# Reshaping a nanobody against a YdhG-like protein

The surface our nanobody covered was a stretch of beta sheet, edged by loops and helices, where methionines and aromatic rings lay beside a few basic side chains. It belonged to a YdhG-like domain-containing protein from the Patescibacteria group.

Target: MKTYKDINEYIKAIPKEFSPKVKEMREISKKLVPRGVESIKYGMPTIELNGKNFIHFASMKGHLGFYPAPSGIKAVEEELKKKGISFSKGCIRFPYDKPLPVPLITKVIKFRLKEEKSK

Starting nanobody: QVQLQESGGGLVQAGGSLRLSCAASGNISSDALYGWYRQAPGKERELVAGILSEYNPDYADSVKGRFTISRDNAKNTVYLQMNSLKPEDTAVYYCAVDPYLSFGYSGKSAYWGQGTQVTVSS

Predicted complex (target, then binder):
Amino acid sequence: MKTYKDINEYIKAIPKEFSPKVKEMREISKKLVPRGVESIKYGMPTIELNGKNFIHFASMKGHLGFYPAPSGIKAVEEELKKKGISFSKGCIRFPYDKPLPVPLITKVIKFRLKEEKSK
Amino acid sequence: QVQLQESGGGLVQAGGSLRLSCAASGNISSDALYGWYRQAPGKERELVAGILSEYNPDYADSVKGRFTISRDNAKNTVYLQMNSLKPEDTAVYYCAVDPYLSFGYSGKSAYWGQGTQVTVSS
Repeated sequence: MKTYKDINEYIKAIPKEFSPKVKEMREISKKLVPRGVESIKYGMPTIELNGKNFIHFASMKGHLGFYPAPSGIKAVEEELKKKGISFSKGCIRFPYDKPLPVPLITKVIKFRLKEEKSK
Repeated sequence: QVQLQESGGGLVQAGGSLRLSCAASGNISSDALYGWYRQAPGKERELVAGILSEYNPDYADSVKGRFTISRDNAKNTVYLQMNSLKPEDTAVYYCAVDPYLSFGYSGKSAYWGQGTQVTVSS
């Protein structure tokens, strides 16, 4: 068992069938949050913004877990229900066997970015 | 509402092993973050190990290679296997769960157990 040093180490350590979605989510995050800083928090790939945790994503047994904070999930809750995308108050669950819904992810991250500007 | 019950603490000789268990009440999402923390007399409470899934364990440097965290979602229980115990591991061990991952608010937004004493004699 190890604590991962960075996202590169995390990607190397997880089962290879999980890594494509982690890489894709990482690239989406880099594009949308260019001033974000990569780290590992709570064993998860993390993007920090302004010295605070901004979003997390992690391989789970059956899905990629996306943790954009509860406010980010609440902002798109009706779309998640309409599209049948599984979620909890803190996590949106993306099955490994379906494409990432990039427009939805973009909406969530942009909402969180706007939220952070207002602080 | 979540309630946590810890068990498995006790007195053990240095080099020995203990297994802590933490049973959680209610319906807790498989997305929840569980952690074991410890507090020695006169010290701040510190993270020992955290787990989101088997692919996302996190350990303090002081316990790496000696302690293993695991969770059993069917039993709603998290475990801490503690091997090669040292007197420095003596502390009250607390289970915590953060069902929403409200980062930056640990301690206030997490649910905590009452703690279990682990004492390691030389």

Every structure and outcome here was computed from models of the interface, and none was measured. Numbering runs sequentially along each chain, without an antibody scheme. All changes were in the nanobody, and each mutant was built from, and compared with, the best design so far.

## P57I

We began in CDR2, where P57 rested against the target's M1. With isoleucine there, predicted affinity rose, and this became the best design so far. I57 only grazed target K2, Y42 and G43, while nanobody Y55 lost contact with target M60. Those contacts did not explain the gain, though removing proline may have relaxed the backbone.

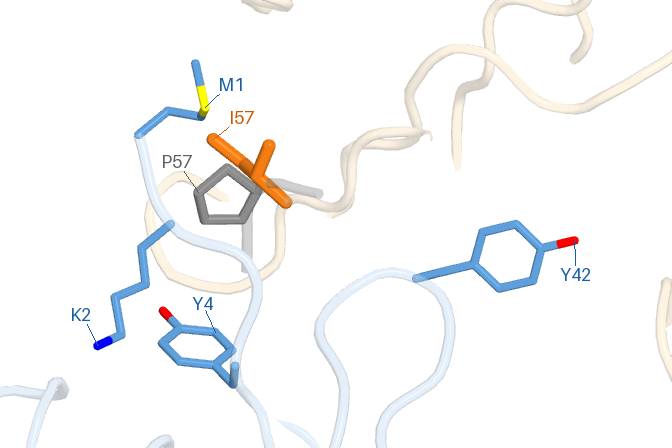
P57I near target M1, K2, Y4 and Y42, with the old side chain gray, the new one orange and target residues blue. In every panel, a dashed line is a polar contact in that particular model; the text counts only contacts that most of the models share.

## I57A

Next, that isoleucine, with its light touch on target K2, Y42 and G43, was trimmed to alanine. The mutant ranked worse, so I57 stayed. Alanine brushed the same residues, but nanobody L101 lost its packing on target H56. Simply removing proline was evidently not enough, and isoleucine's branched bulk may have helped seat the binder.

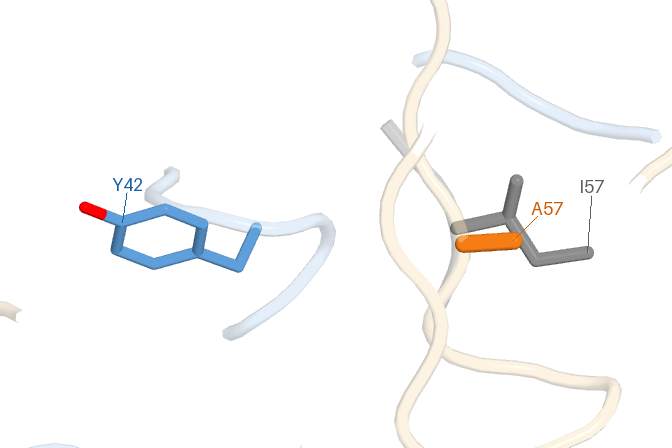
I57A beside target Y42.

## D58N

Its neighbor D58 lay against target Y42. Swapping the acid for its amide left predicted affinity about the same, and the change was not kept. N58 packed on the same ring, suggesting that the charge mattered little here.

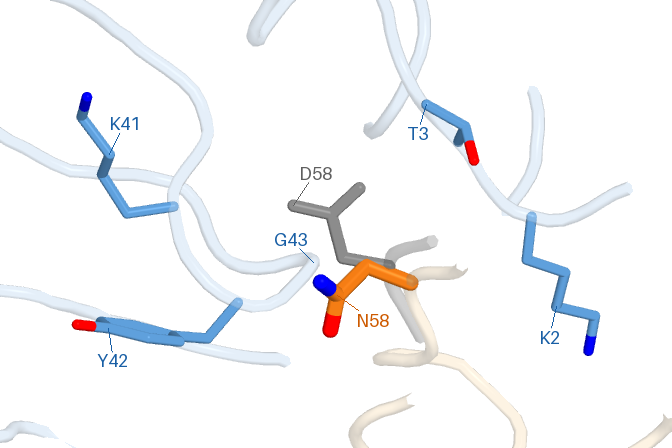
D58N among target K2, T3, K41, Y42 and G43.

## D31S/L52K/Y59R

In CDR1, D31 formed a salt bridge with target R93, touched C91 and made a backbone hydrogen bond to Y67. In CDR2, L52 sat on target M44, M60 and Y67, and Y59 on target M1. The mutant ranked far worse and was dropped. It could not be placed reliably on the target. Losing a salt bridge and putting lysine on a greasy patch were both plausible causes, but neither was tested alone.

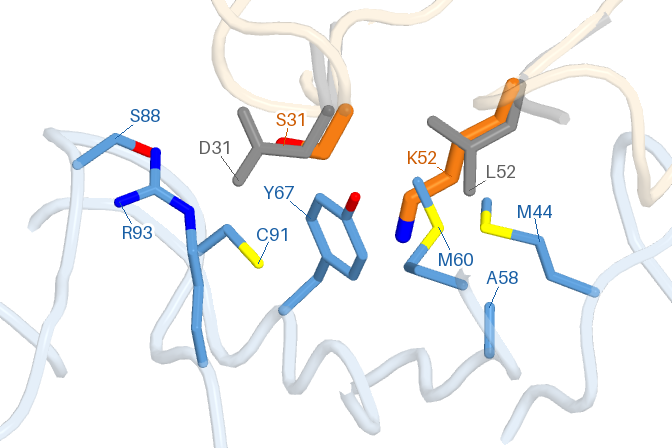
L52K and D31S laid onto the earlier design's pose, with target M44, M60, Y67 and R93.

## D58Y/Y105F/S109D

D58 still leaned on target Y42. In CDR3, Y105 packed against target N53, F54 and A69 and hydrogen-bonded to the backbone of F54 and I55, whereas S109 had no lasting contact. Predicted affinity was higher, and all three changes were carried forward.

Y58 now touched target T3 and Y42, F105 had moved onto Y42 as well, and D109 remained free. Nanobody Y55 regained target M60, while framework K64 left target T3. Gathering rings around Y42 may have outweighed the lost hydrogen bonds, though no single change could claim the credit.

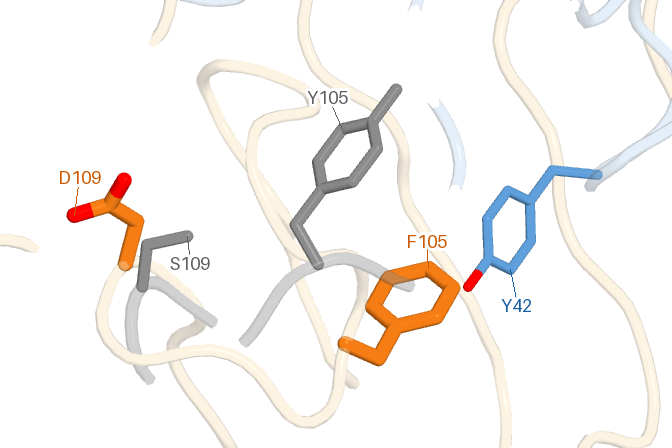
Y105F and S109D with target Y42, the old binder laid onto the new pose.

## Y55G

Back in CDR2, Y55 spread its ring over target P15, F18 and M60, and its backbone hydrogen-bonded to target Y4. Glycine was computed to be unfavorable, so tyrosine remained. The backbone bond survived, but the ring's packing vanished, along with that of nanobody N56 on target M44. The side chain probably earned its place by covering this hydrophobic patch.

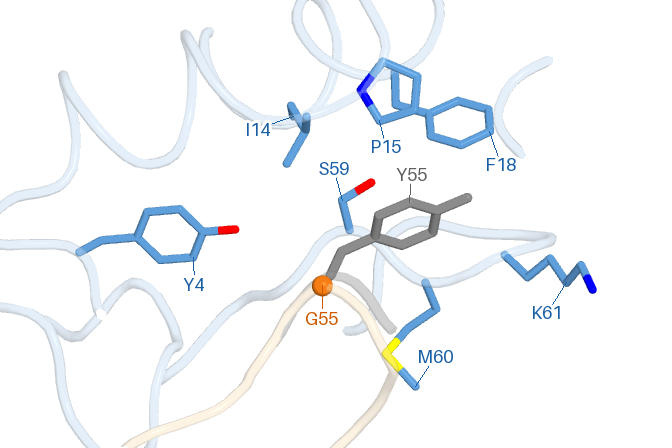
Y55G facing target Y4, P15, F18 and M60.

## A32S/P99L/S106E

These changes involved A32 in CDR1 and P99 and S106 in CDR3, none in steady contact with the target. The mutant ranked higher and became the best design so far. The replacements made no steady contacts either, but nanobody Y100 gained packing on target G90. An indirect effect on loop shape was possible, although the contacts could not say which change mattered.

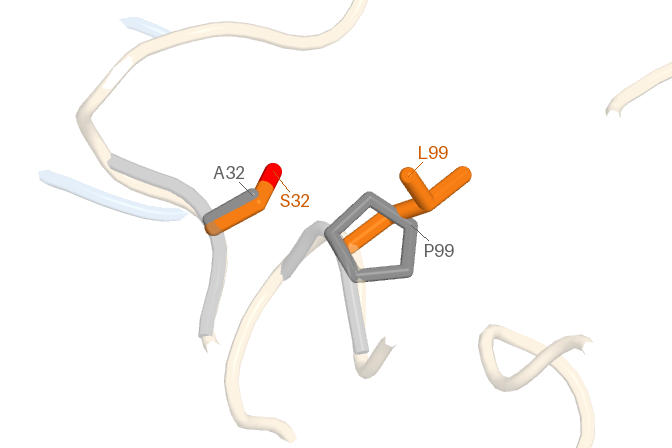
A32S and P99L, with no target residue close enough to be drawn.

## D31E

Here we lengthened D31 by one carbon. The aspartate paired with target R93, packed on Y67 and C91, and hydrogen-bonded to S88 and, through its backbone, to Y67. Predicted affinity fell, and D31 was retained. Glutamate kept the salt bridge and found a hydrogen bond to target H63, but gave up Y67 and S88. With the charge unchanged, the shorter reach seemed to be what suited this site.

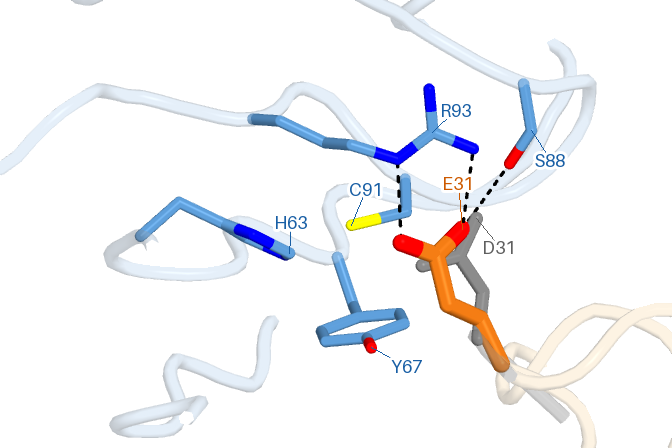
D31E with target H63, Y67, S88, C91 and R93.

## L101Y

L101, in CDR3, nestled against M44, H56 and Y67 on the target's sheet. With tyrosine in its place, predicted affinity fell sharply, and the change was discarded. Y101 kept those partners, added target Y42 and hydrogen-bonded to H56. Next door, however, nanobody Y100 lost target P70 and G90. The larger ring probably displaced the loop, at a cost its new contacts could not repay.

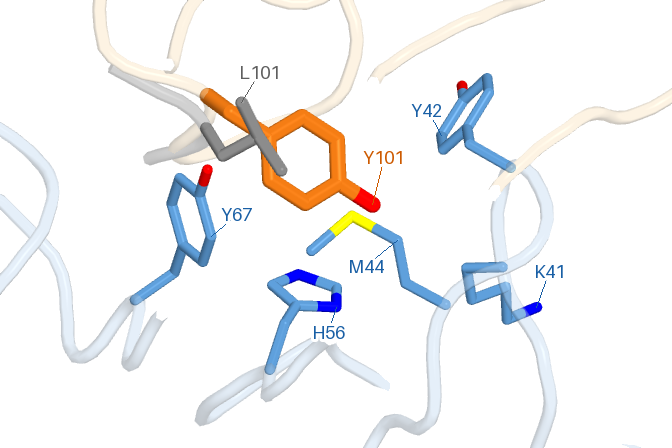
L101Y with target Y42, M44, H56 and Y67.

## Y55G/Y58D/Y100D

This mutant replaced three tyrosines: Y55 on target P15, F18, M60 and K61, Y58 on target Y42, and Y100 on target P70, K89 and G90. It ranked much lower and was set aside. G55 kept only its backbone bond, D58 still touched Y42, and D100 lost G90. Nanobody N56 also stopped packing on target Y10 and M44. A new salt bridge from nanobody D109 to target K89 apparently could not offset so much lost aromatic surface.

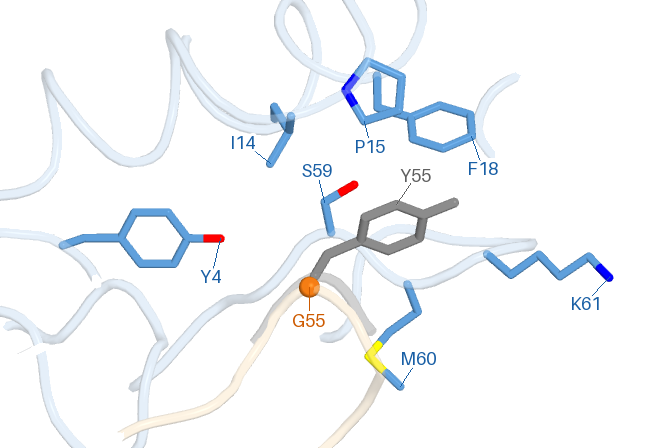
Y55G opposite target P15, F18, M60 and K61.

## D31E/Y55R/L101F

Now D31 at target R93, Y55 on the patch around target F18, and L101 on the sheet changed together. Predicted affinity was far lower, and none was kept. E31 held the salt bridge without the hydrogen bonds to target Y67 and S88. R55 packed on target I14, P15, F18 and S59 and hydrogen-bonded to S59 and the M60 backbone, while F101 reached target Y42. The longer acid and bulkier ring echoed earlier losses, leaving arginine's own effect unclear.

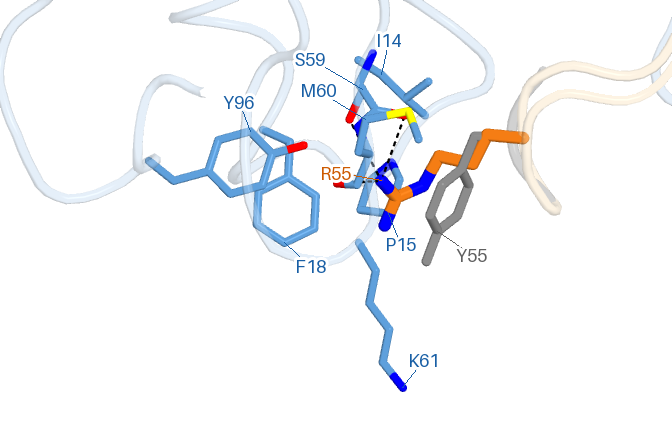
Y55R with target I14, P15, F18, S59 and M60.

## D31Y/L33W/I57D

D31 was paired with target R93, its CDR1 neighbor L33 touched target Y42, and I57 rested on target K2. Changing all three was computed to be strongly unfavorable, so the design stood. No trustworthy binding mode emerged. Two large rings may have crowded CDR1 just as it lost its salt bridge, but that remained conjecture.

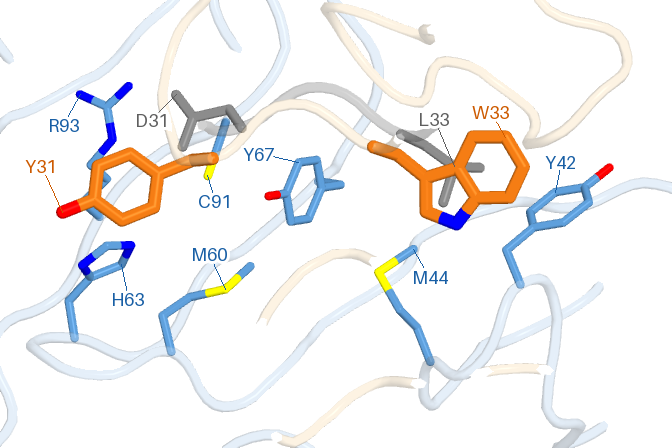
D31Y and L33W with target Y42, Y67, C91 and R93.

## Y34M/Y58D/L101G

Y34 in CDR1 had no regular target partner, Y58 lay on target Y42, and L101 met target M44, H56 and Y67. This mutant ranked lower and went no further. M34 stayed out of contact, D58 kept Y42, and G101 only skimmed H56 and Y67. Nanobody N56, Y59 and Y100 each lost a contact too. Removing leucine probably left a gap, although the other changes may have contributed.

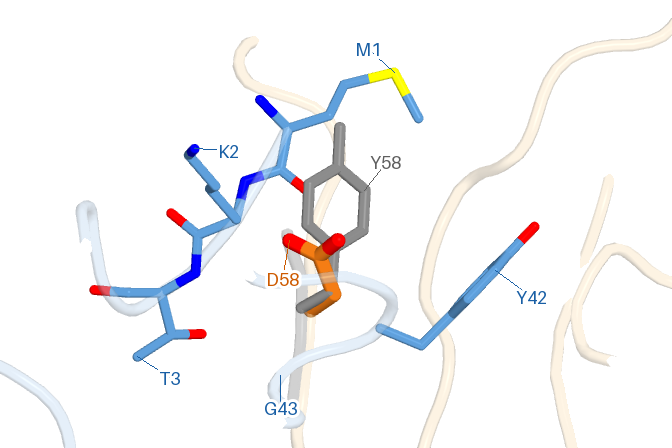
Y58D beside target K2, T3, Y42 and G43.

## Y55P/I57R/G104S

Y55 covered the patch around target F18, I57 touched target K2, and G104 in CDR3 just reached target Y42. Predicted affinity dropped steeply, and the mutant was rejected. S104 gained hydrogen bonds to target Y42 and N53, but P55 kept only the backbone bond and R57 made glancing contacts. Nanobody N56 again lost its packing on target Y10 and M44. Uncovering the patch likely contributed, as might placing arginine near target K2.

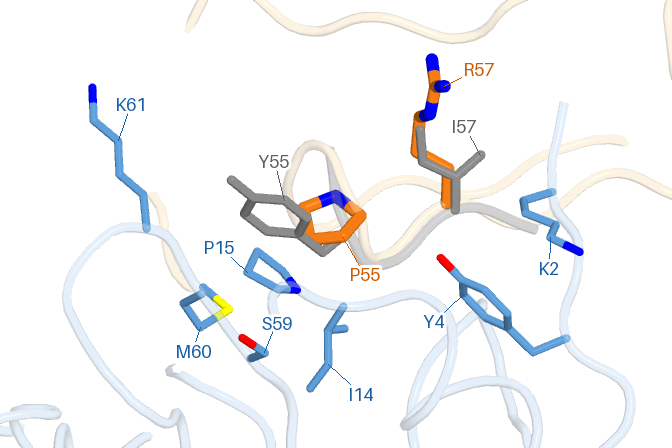
Y55P and I57R with target K2, Y4, P15 and M60.

## Y55F/Y100L/D109N

These changes took the hydroxyl from Y55, near target F18 and K61, the ring from Y100, on target P70, K89 and G90, and the charge from D109, which brushed target P70. The mutant ranked far worse and was not adopted. F55 lost K61, L100 lost G90, N109 had no steady partner, and nanobody L101 slipped off target H56. Such modest losses did not readily explain so large a fall.

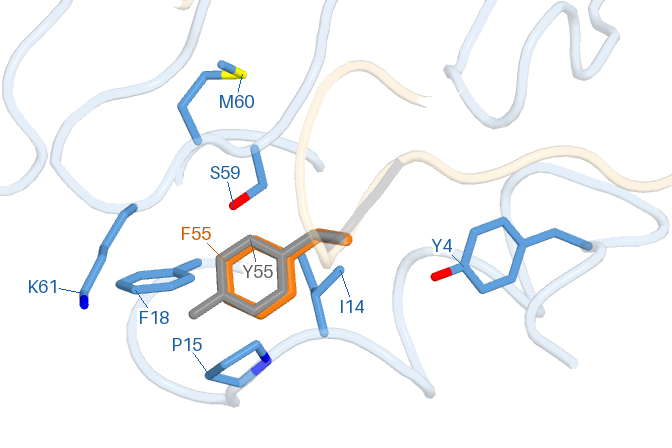
Y55F against target P15, F18, M60 and K61.

## D31E/L101F/S102Y

D31 at target R93 and L101 on the sheet were enlarged again, along with S102, which touched target P70. Predicted affinity was much lower, so the design stayed as it was. Y102 packed on target F54, A69 and R112 and hydrogen-bonded to R112 and the N53 backbone. F101 added target Y42, but E31 lacked the Y67 and S88 hydrogen bonds, and nanobody Y100 lost target G90. Extra bulk may again have shifted the loops.

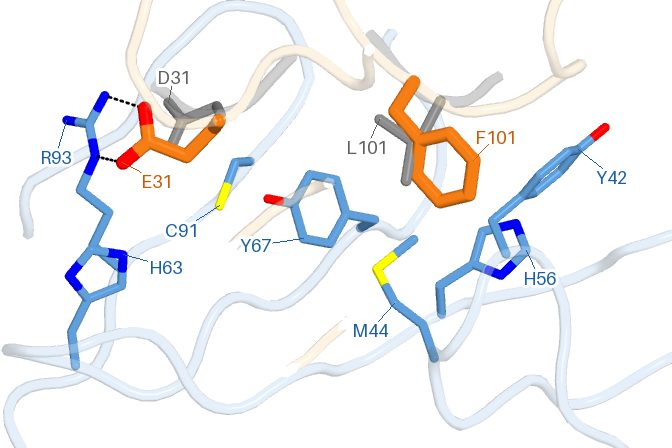
D31E and L101F with target Y42, M44, H56, Y67 and R93.

## What this target wants from a binder

The best design overall carried A32S/P57I/D58Y/P99L/Y105F/S106E/S109D. It ranked far better than the start, with a confidently predicted interface.

Final nanobody: QVQLQESGGGLVQAGGSLRLSCAASGNISSDSLYGWYRQAPGKERELVAGILSEYNIYYADSVKGRFTISRDNAKNTVYLQMNSLKPEDTAVYYCAVDLYLSFGFEGKDAYWGQGTQVTVSS

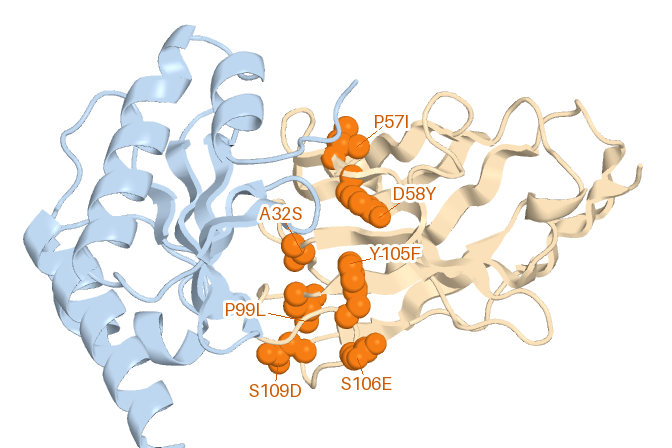
The final complex, with the target pale blue, the binder pale orange and side chains that differ from the start as orange spheres.

The predictions favored a short acid at nanobody position 31, reaching target R93, S88 and Y67 together. They favored tyrosine at 55 over target P15, F18 and M60, leucine at 101 against target M44, H56 and Y67, and isoleucine over proline or alanine at 57. Support for leucine at 52, tyrosine at 100, and rings at 58 and 105 around target Y42 was weaker, because it came from combined changes.

They argued against lengthening the acid at 31, stripping the ring from 55 or putting one at 101. Extra hydrogen bonds were no guarantee of higher predicted affinity, and the models favored side chains sized to leave their neighbors' contacts intact.